Fitting a small helical binder to a DUF2513 domain-containing protein

How can a small protein grip a surface that is partly greasy and partly charged? That was the problem posed by this site on a bacterial DUF2513 domain-containing protein, where exposed valine, isoleucine and alanine side chains lay beside loops rich in aspartate, with a few basic residues among them. Covering hydrocarbon is generally favorable, but taking water away from a charge is costly unless a partner replaces it.

The target had this sequence: MKRDLDLVRKILLAIEAMVNGRVDCDIEIPGFTKDQIGYHVFLMGQAGLLKVVDITDLDSKSPQAAPIHLTWAGHEFLDASKDEGLWSKAKSKVIKPAGGVAFDVLLEWLKAEVKQRIGL

The starting design was a 68-residue minibinder: NEEDEELPPDWSLAERLAFARRRYMRLVRRFEEMEASGGASPRERREFRAPFKVAFKQYRALRRLAQQ

The binder met the target with two helices. At each step a script mutated the best design so far, which I will call the incumbent. All the structures and effects here were predicted by a model, and none was tested by experiment.

We began by asking what would happen if the binder's second helix took the mutation arginine 63 to valine. Predicted binding stayed about the same. The arginine had rested against the target's Cys25, whereas valine only grazed its Asp26. That original contact seemed dispensable, but a tie left the incumbent in place.

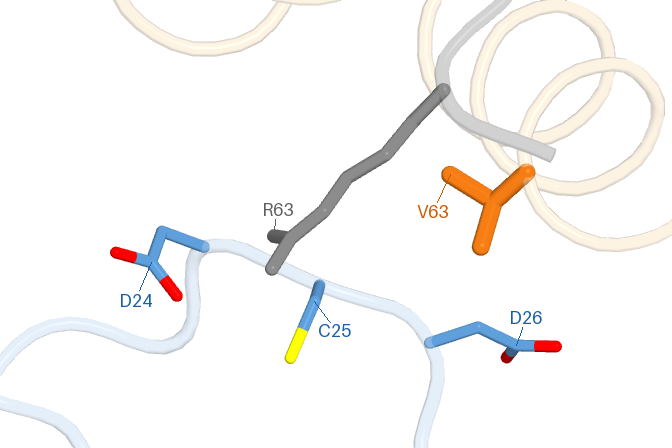
Arginine 63 to valine, with the old side chain in gray, the new one in orange, and target residues Asp24, Cys25 and Asp26 in blue. Each close-up shows one of several predicted models, with close polar atoms joined by dashes; the discussion ignores those that don't recur across predictions.

Next came phenylalanine 52 to methionine, and the computed verdict was strongly detrimental. From the second helix, the ring had covered the target's hydrophobic patch of Val53, Ile55, Ala66 and Ile68. With methionine, the binder could not be placed reliably. Perhaps a flexible chain suited the patch poorly, although there was no trustworthy structure to show it.

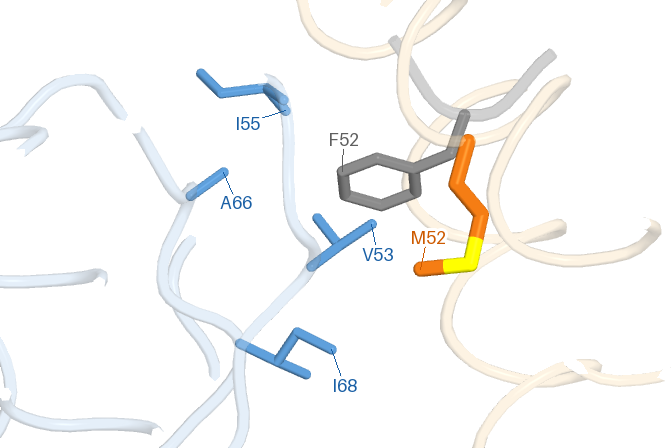
Phenylalanine 52 to methionine, with target residues Val53, Ile55, Ala66 and Ile68.

For arginine 49 to tryptophan, a turn earlier in that helix, predicted binding was far lower. Arginine had formed a salt bridge with the target's Asp54 and hydrogen bonds to the backbone of Asp54 and Thr56. The mutant gave no dependable complex, so the lost polar contacts could not be separated from the burden of a bulky ring.

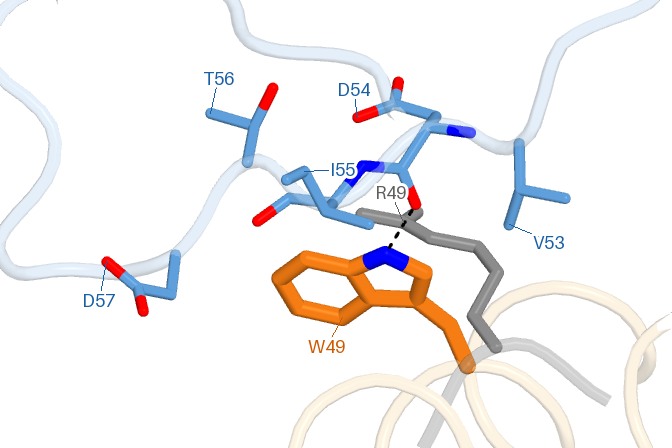
Arginine 49 to tryptophan, beside the target stretch from Val53 to Asp57.

Applied to the incumbent's first helix, tyrosine 24 to isoleucine strongly disfavored modelled binding. Tyrosine had hydrogen-bonded to the backbone of the target's Val23 and leaned on its Asp24. An isoleucine side chain cannot make that bond, but the mutant's placement was too uncertain to establish the cause.

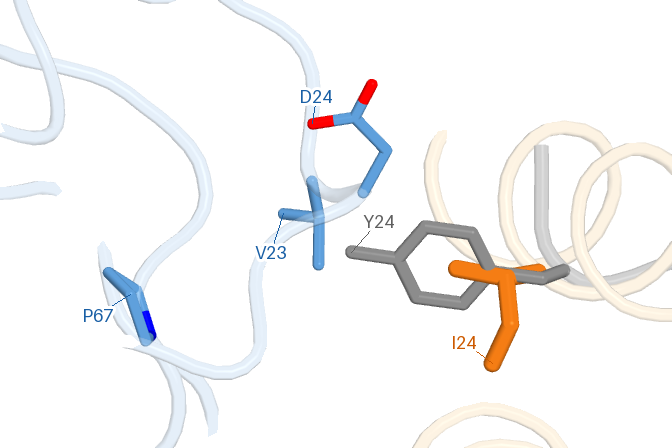
Tyrosine 24 to isoleucine, with target residues Val23, Asp24 and Pro67.

The phenylalanine 48 to isoleucine variant underperformed the incumbent in predicted binding. This second-helix ring had lain against the target's Val53, and without it no clear binding arrangement emerged. The shorter, branched side chain may have lacked the reach.

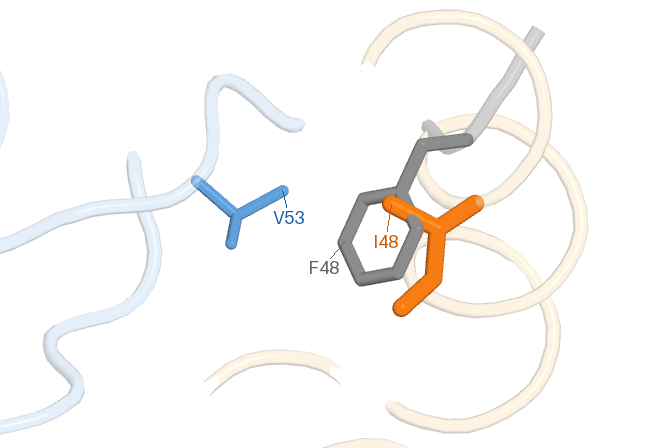
Phenylalanine 48 to isoleucine, with the target's Val53.

If phenylalanine 31 to tyrosine was introduced in the first helix, binding was expected to stay about level. The new ring kept the contacts with the target's Val53 and Ile68 and also reached its Lys51, while the binder's Tyr24 slipped off the target's Asp24. There was apparently room for a hydroxyl but no net reward, and phenylalanine stayed.

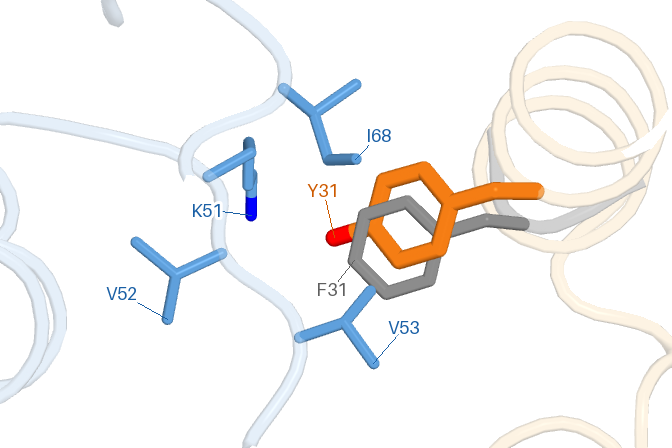
Phenylalanine 31 to tyrosine, with target residues Lys51, Val53 and Ile68.

The next step combined glutamate 35 to glutamine, arginine 49 to threonine and arginine 60 to asparagine, and the prediction judged the set inconsequential. Each mutation gave up a salt bridge. On the first helix, Gln35 still touched the target's Lys51. On the second, Thr49 only skimmed the target's Val53 and Asp54, and Asn60 hydrogen-bonded to the backbone of its Asp26. The set was not kept, but it showed that Arg49 was replaceable in this company, suggesting that tryptophan's bulk had been the earlier trouble.

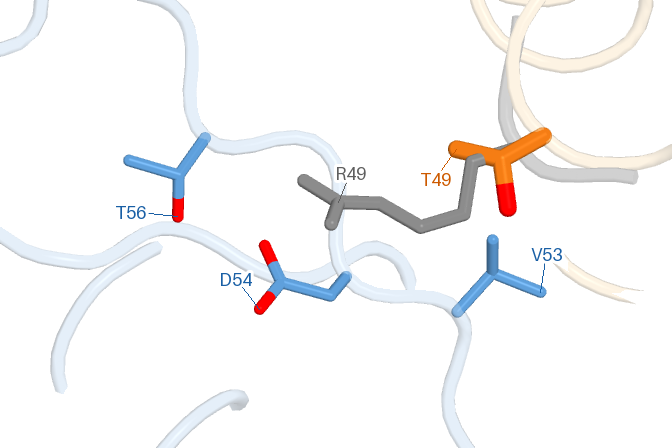
Arginine 49 to threonine, with target residues Val53, Asp54 and Thr56.

For arginine 64 to leucine, near the end of the second helix, computed binding held steady. Arginine had paired with the target's Asp26 and Glu28 but also sat near its positively charged Lys34. Leucine merely brushed Glu28. Losing attraction and repulsion together may have cancelled out, and the incumbent stood.

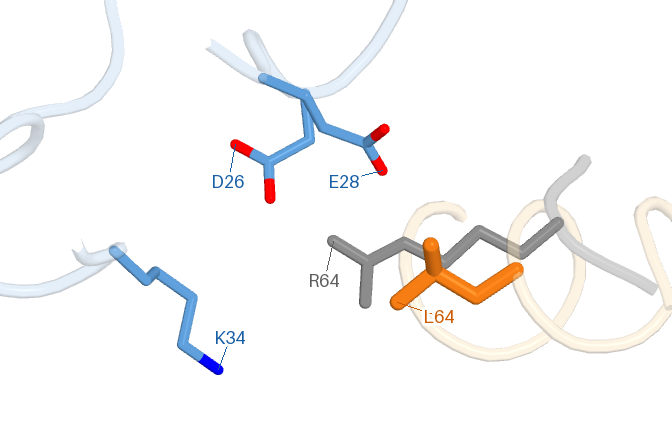
Arginine 64 to leucine, with target residues Asp26, Glu28 and Lys34.

Applied to the same helix, phenylalanine 56 to isoleucine was neutral for predicted binding and was not adopted. The ring had sat on the target's Ile55 and Ala66, while isoleucine scarcely reached Ala66. The contacts did not explain why this loss cost so little.

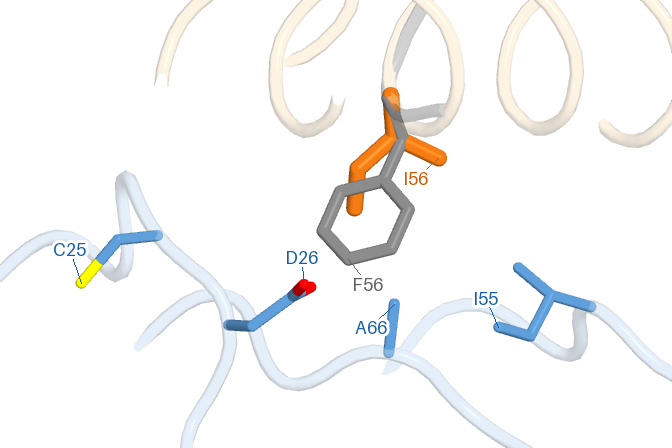
Phenylalanine 56 to isoleucine, with target residues Cys25, Asp26, Ile55 and Ala66.

The alanine 50 to leucine variant paralleled the incumbent in modelled binding. Neither side chain at this second-helix position made lasting contact with the target, so the extra hydrocarbon presumably had nothing to cover. We were still on the starting design.

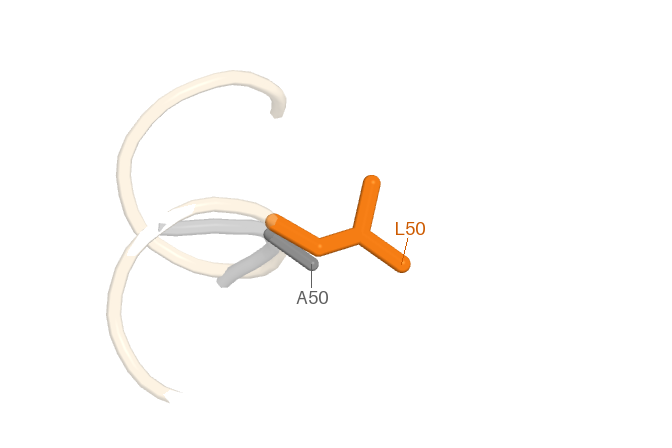
Alanine 50 to leucine, with no target residue near enough to draw.

When tyrosine 59 to arginine was introduced in the second helix, predicted binding improved greatly. Tyrosine had lain on the target's Asp24 and hydrogen-bonded to its backbone. Arginine kept that bond, settled against the target's Cys25 and formed a salt bridge with its Asp26, so a positive charge probably suited this acidic loop. The gain came even though the binder's Tyr24 lost its contacts and its Arg64 parted from the target's Glu28. This variant became the incumbent.

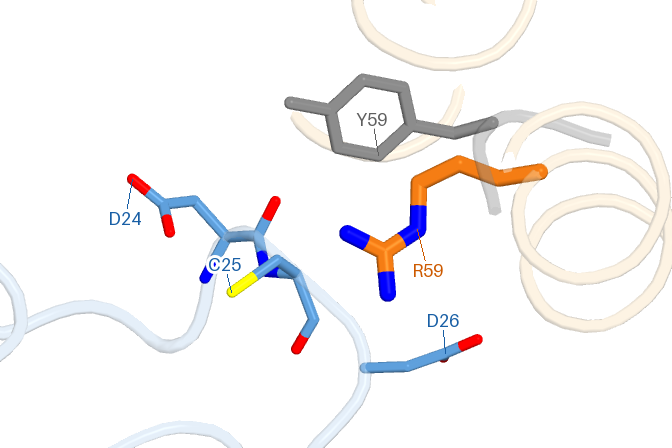
Tyrosine 59 to arginine, with target residues Asp24, Cys25 and Asp26.

On that background came lysine 53 to alanine, and the computed verdict was detrimental. From the middle of the second helix, lysine had touched the target's Ile55, hydrogen-bonded to the backbone of Thr56 and paired with Asp57. Alanine kept only Ile55. The binder's Lys57 picked up contacts with that same isoleucine, apparently too little to compensate.

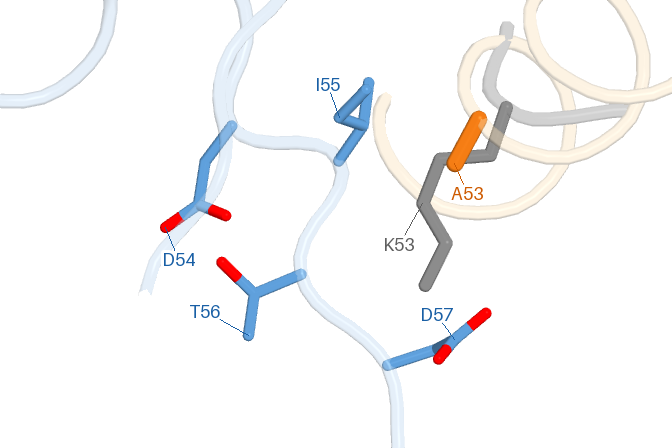
Lysine 53 to alanine, beside target residues Asp54 through Asp57.

For lysine 53 to histidine, predicted binding was also lower. Histidine touched the target's Ile55 and Asp57 and hydrogen-bonded to the Ile55 backbone, but the salt bridge and the Thr56 bond were gone. Both replacements suggested that lysine's charge and reach mattered in this incumbent.

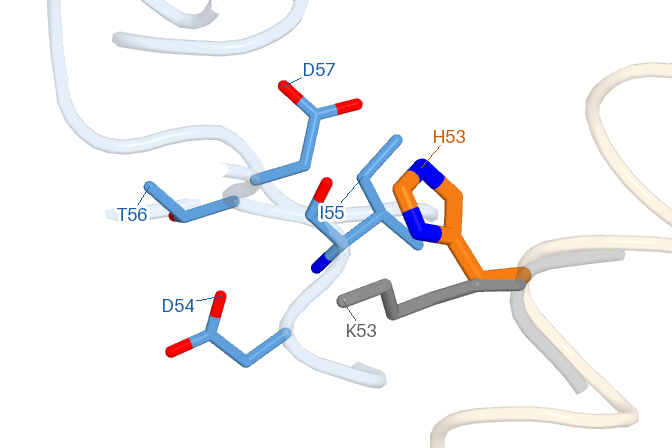
Lysine 53 to histidine, beside target residues Asp54 through Asp57.

Applied to the incumbent, phenylalanine 31 to isoleucine sharply disfavored computed binding. Isoleucine still met the target's Val53 and Ile68 and added Lys51, though the binder's Arg59 came away from the target's Cys25. These contacts hardly accounted for so large a drop. Since tyrosine had been tolerated earlier, I would infer a preference for a flat aromatic ring.

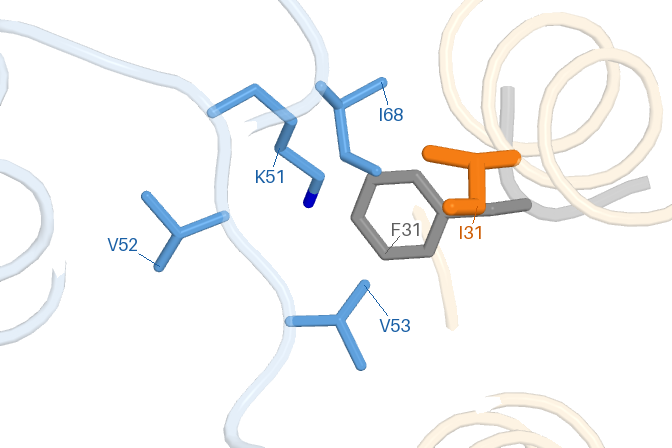
Phenylalanine 31 to isoleucine, with target residues Lys51, Val53 and Ile68.

The glutamate 32 to leucine variant fell far short of the incumbent in predicted binding. This first-helix glutamate had lain along the target's Arg22 in a salt bridge, whereas leucine contacted its Ile68. A hydrophobic contact was seemingly a poor trade for the arginine's charged partner.

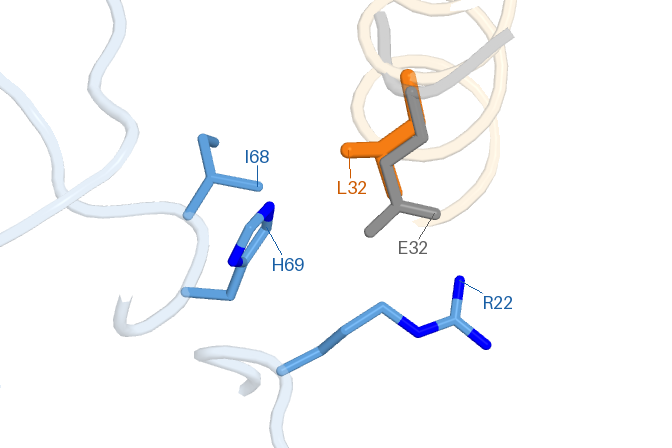
Glutamate 32 to leucine, with target residues Arg22, Ile68 and His69.

If lysine 57 to tyrosine was introduced in the second helix, binding was predicted to improve. Lysine had offered a salt bridge to the target's Asp57. Tyrosine instead lay against its Ile55 and hydrogen-bonded to that residue's backbone. Covering hydrocarbon while satisfying a backbone group may have been worth more than the ion pair, and Tyr57 joined Arg59 in the incumbent.

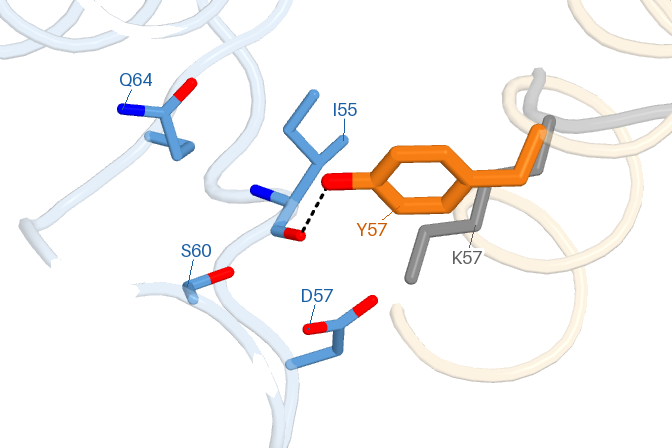
Lysine 57 to tyrosine, with target residues Ile55, Asp57, Ser60 and Gln64.

Then phenylalanine 52 to valine, lysine 53 to alanine and arginine 64 to glutamate arrived together, and the modelled verdict was beneficial. Val52 retained only Val53 of the target's patch, and Ala53 kept the target's Ile55 but lost the bond to Thr56. Glu64 turned a like-charge encounter with the target's Lys34 into a salt bridge. Elsewhere, the binder's Met25 shifted from the target's Arg22 to Val23, and the binder's Phe48 left the patch.

The charge reversal was an appealing explanation, but no variant isolated it. All three mutations were carried forward, although Ala53 alone, and methionine at position 52, had each set earlier incumbents back.

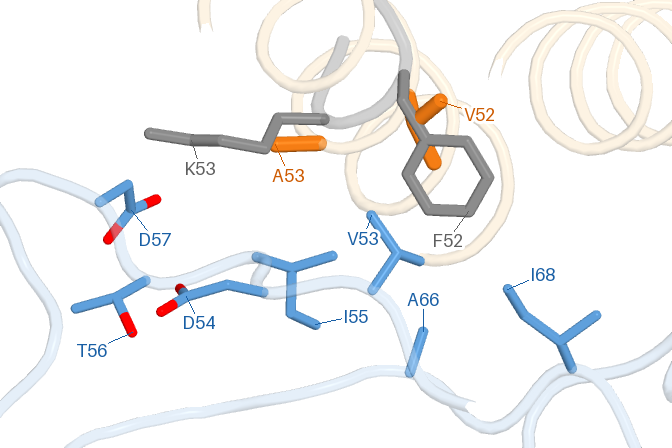
Phenylalanine 52 to valine and lysine 53 to alanine, with target residues Val53 through Asp57, Ala66 and Ile68.

For arginine 60 to tyrosine, predicted binding was lower. Both side chains touched the target's Lys34, but tyrosine gave up the salt bridge with its Asp26, and the binder's Glu64 lost its pairing with Lys34. The binder's Arg59 and Arg63 took up Asp26, seemingly without making good the loss. Because asparagine had been tolerated here in an earlier combination, the cost may have come from disturbing this particular network of charges.

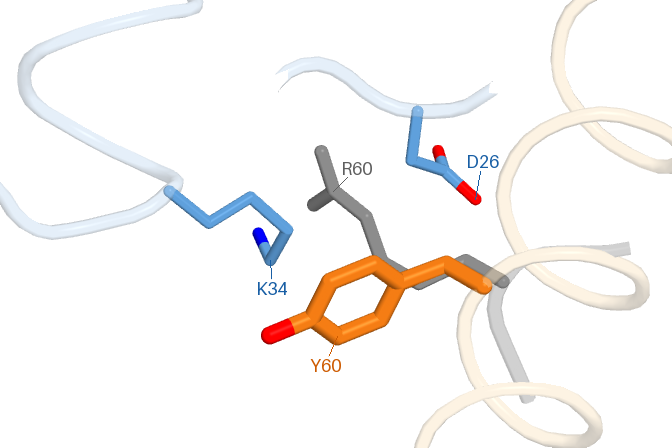
Arginine 60 to tyrosine, with target residues Asp26 and Lys34.

The best design therefore carried phenylalanine 52 to valine, lysine 53 to alanine, lysine 57 to tyrosine, tyrosine 59 to arginine and arginine 64 to glutamate. It was predicted to bind far better than the starting design, and its interface was modelled with confidence.

Its sequence was: NEEDEELPPDWSLAERLAFARRRYMRLVRRFEEMEASGGASPRERREFRAPVAVAFYQRRALRELAQQ

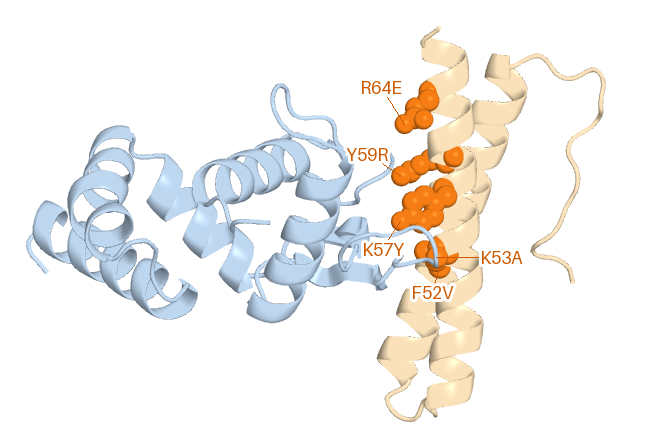
The final complex, with the target in pale blue, the binder in pale orange and the side chains that differ from the start as orange spheres.

So what did this target want? Over its hydrophobic patch, the predictions favored an aromatic ring at binder position 31, against the target's Val53 and Ile68, and a tyrosine at 57, able both to cover the target's Ile55 and to bond to its backbone. The binder's Val28, Val52, Ala53 and Phe56 completed the cover, although the small residues at 52 and 53 were supported only as a set with Glu64.

Around the patch, the predictions favored complementary charges: arginines at binder positions 59 and 60 for the target's loop from Asp24 to Asp26, glutamate at 32 for its Arg22, and possibly glutamate at 64 for its Lys34. In the backgrounds tried, they argued against isoleucine at binder positions 24, 31 or 48, leucine at 32, tryptophan at 49, methionine at 52, tyrosine at 60, and replacing Lys53 on its own.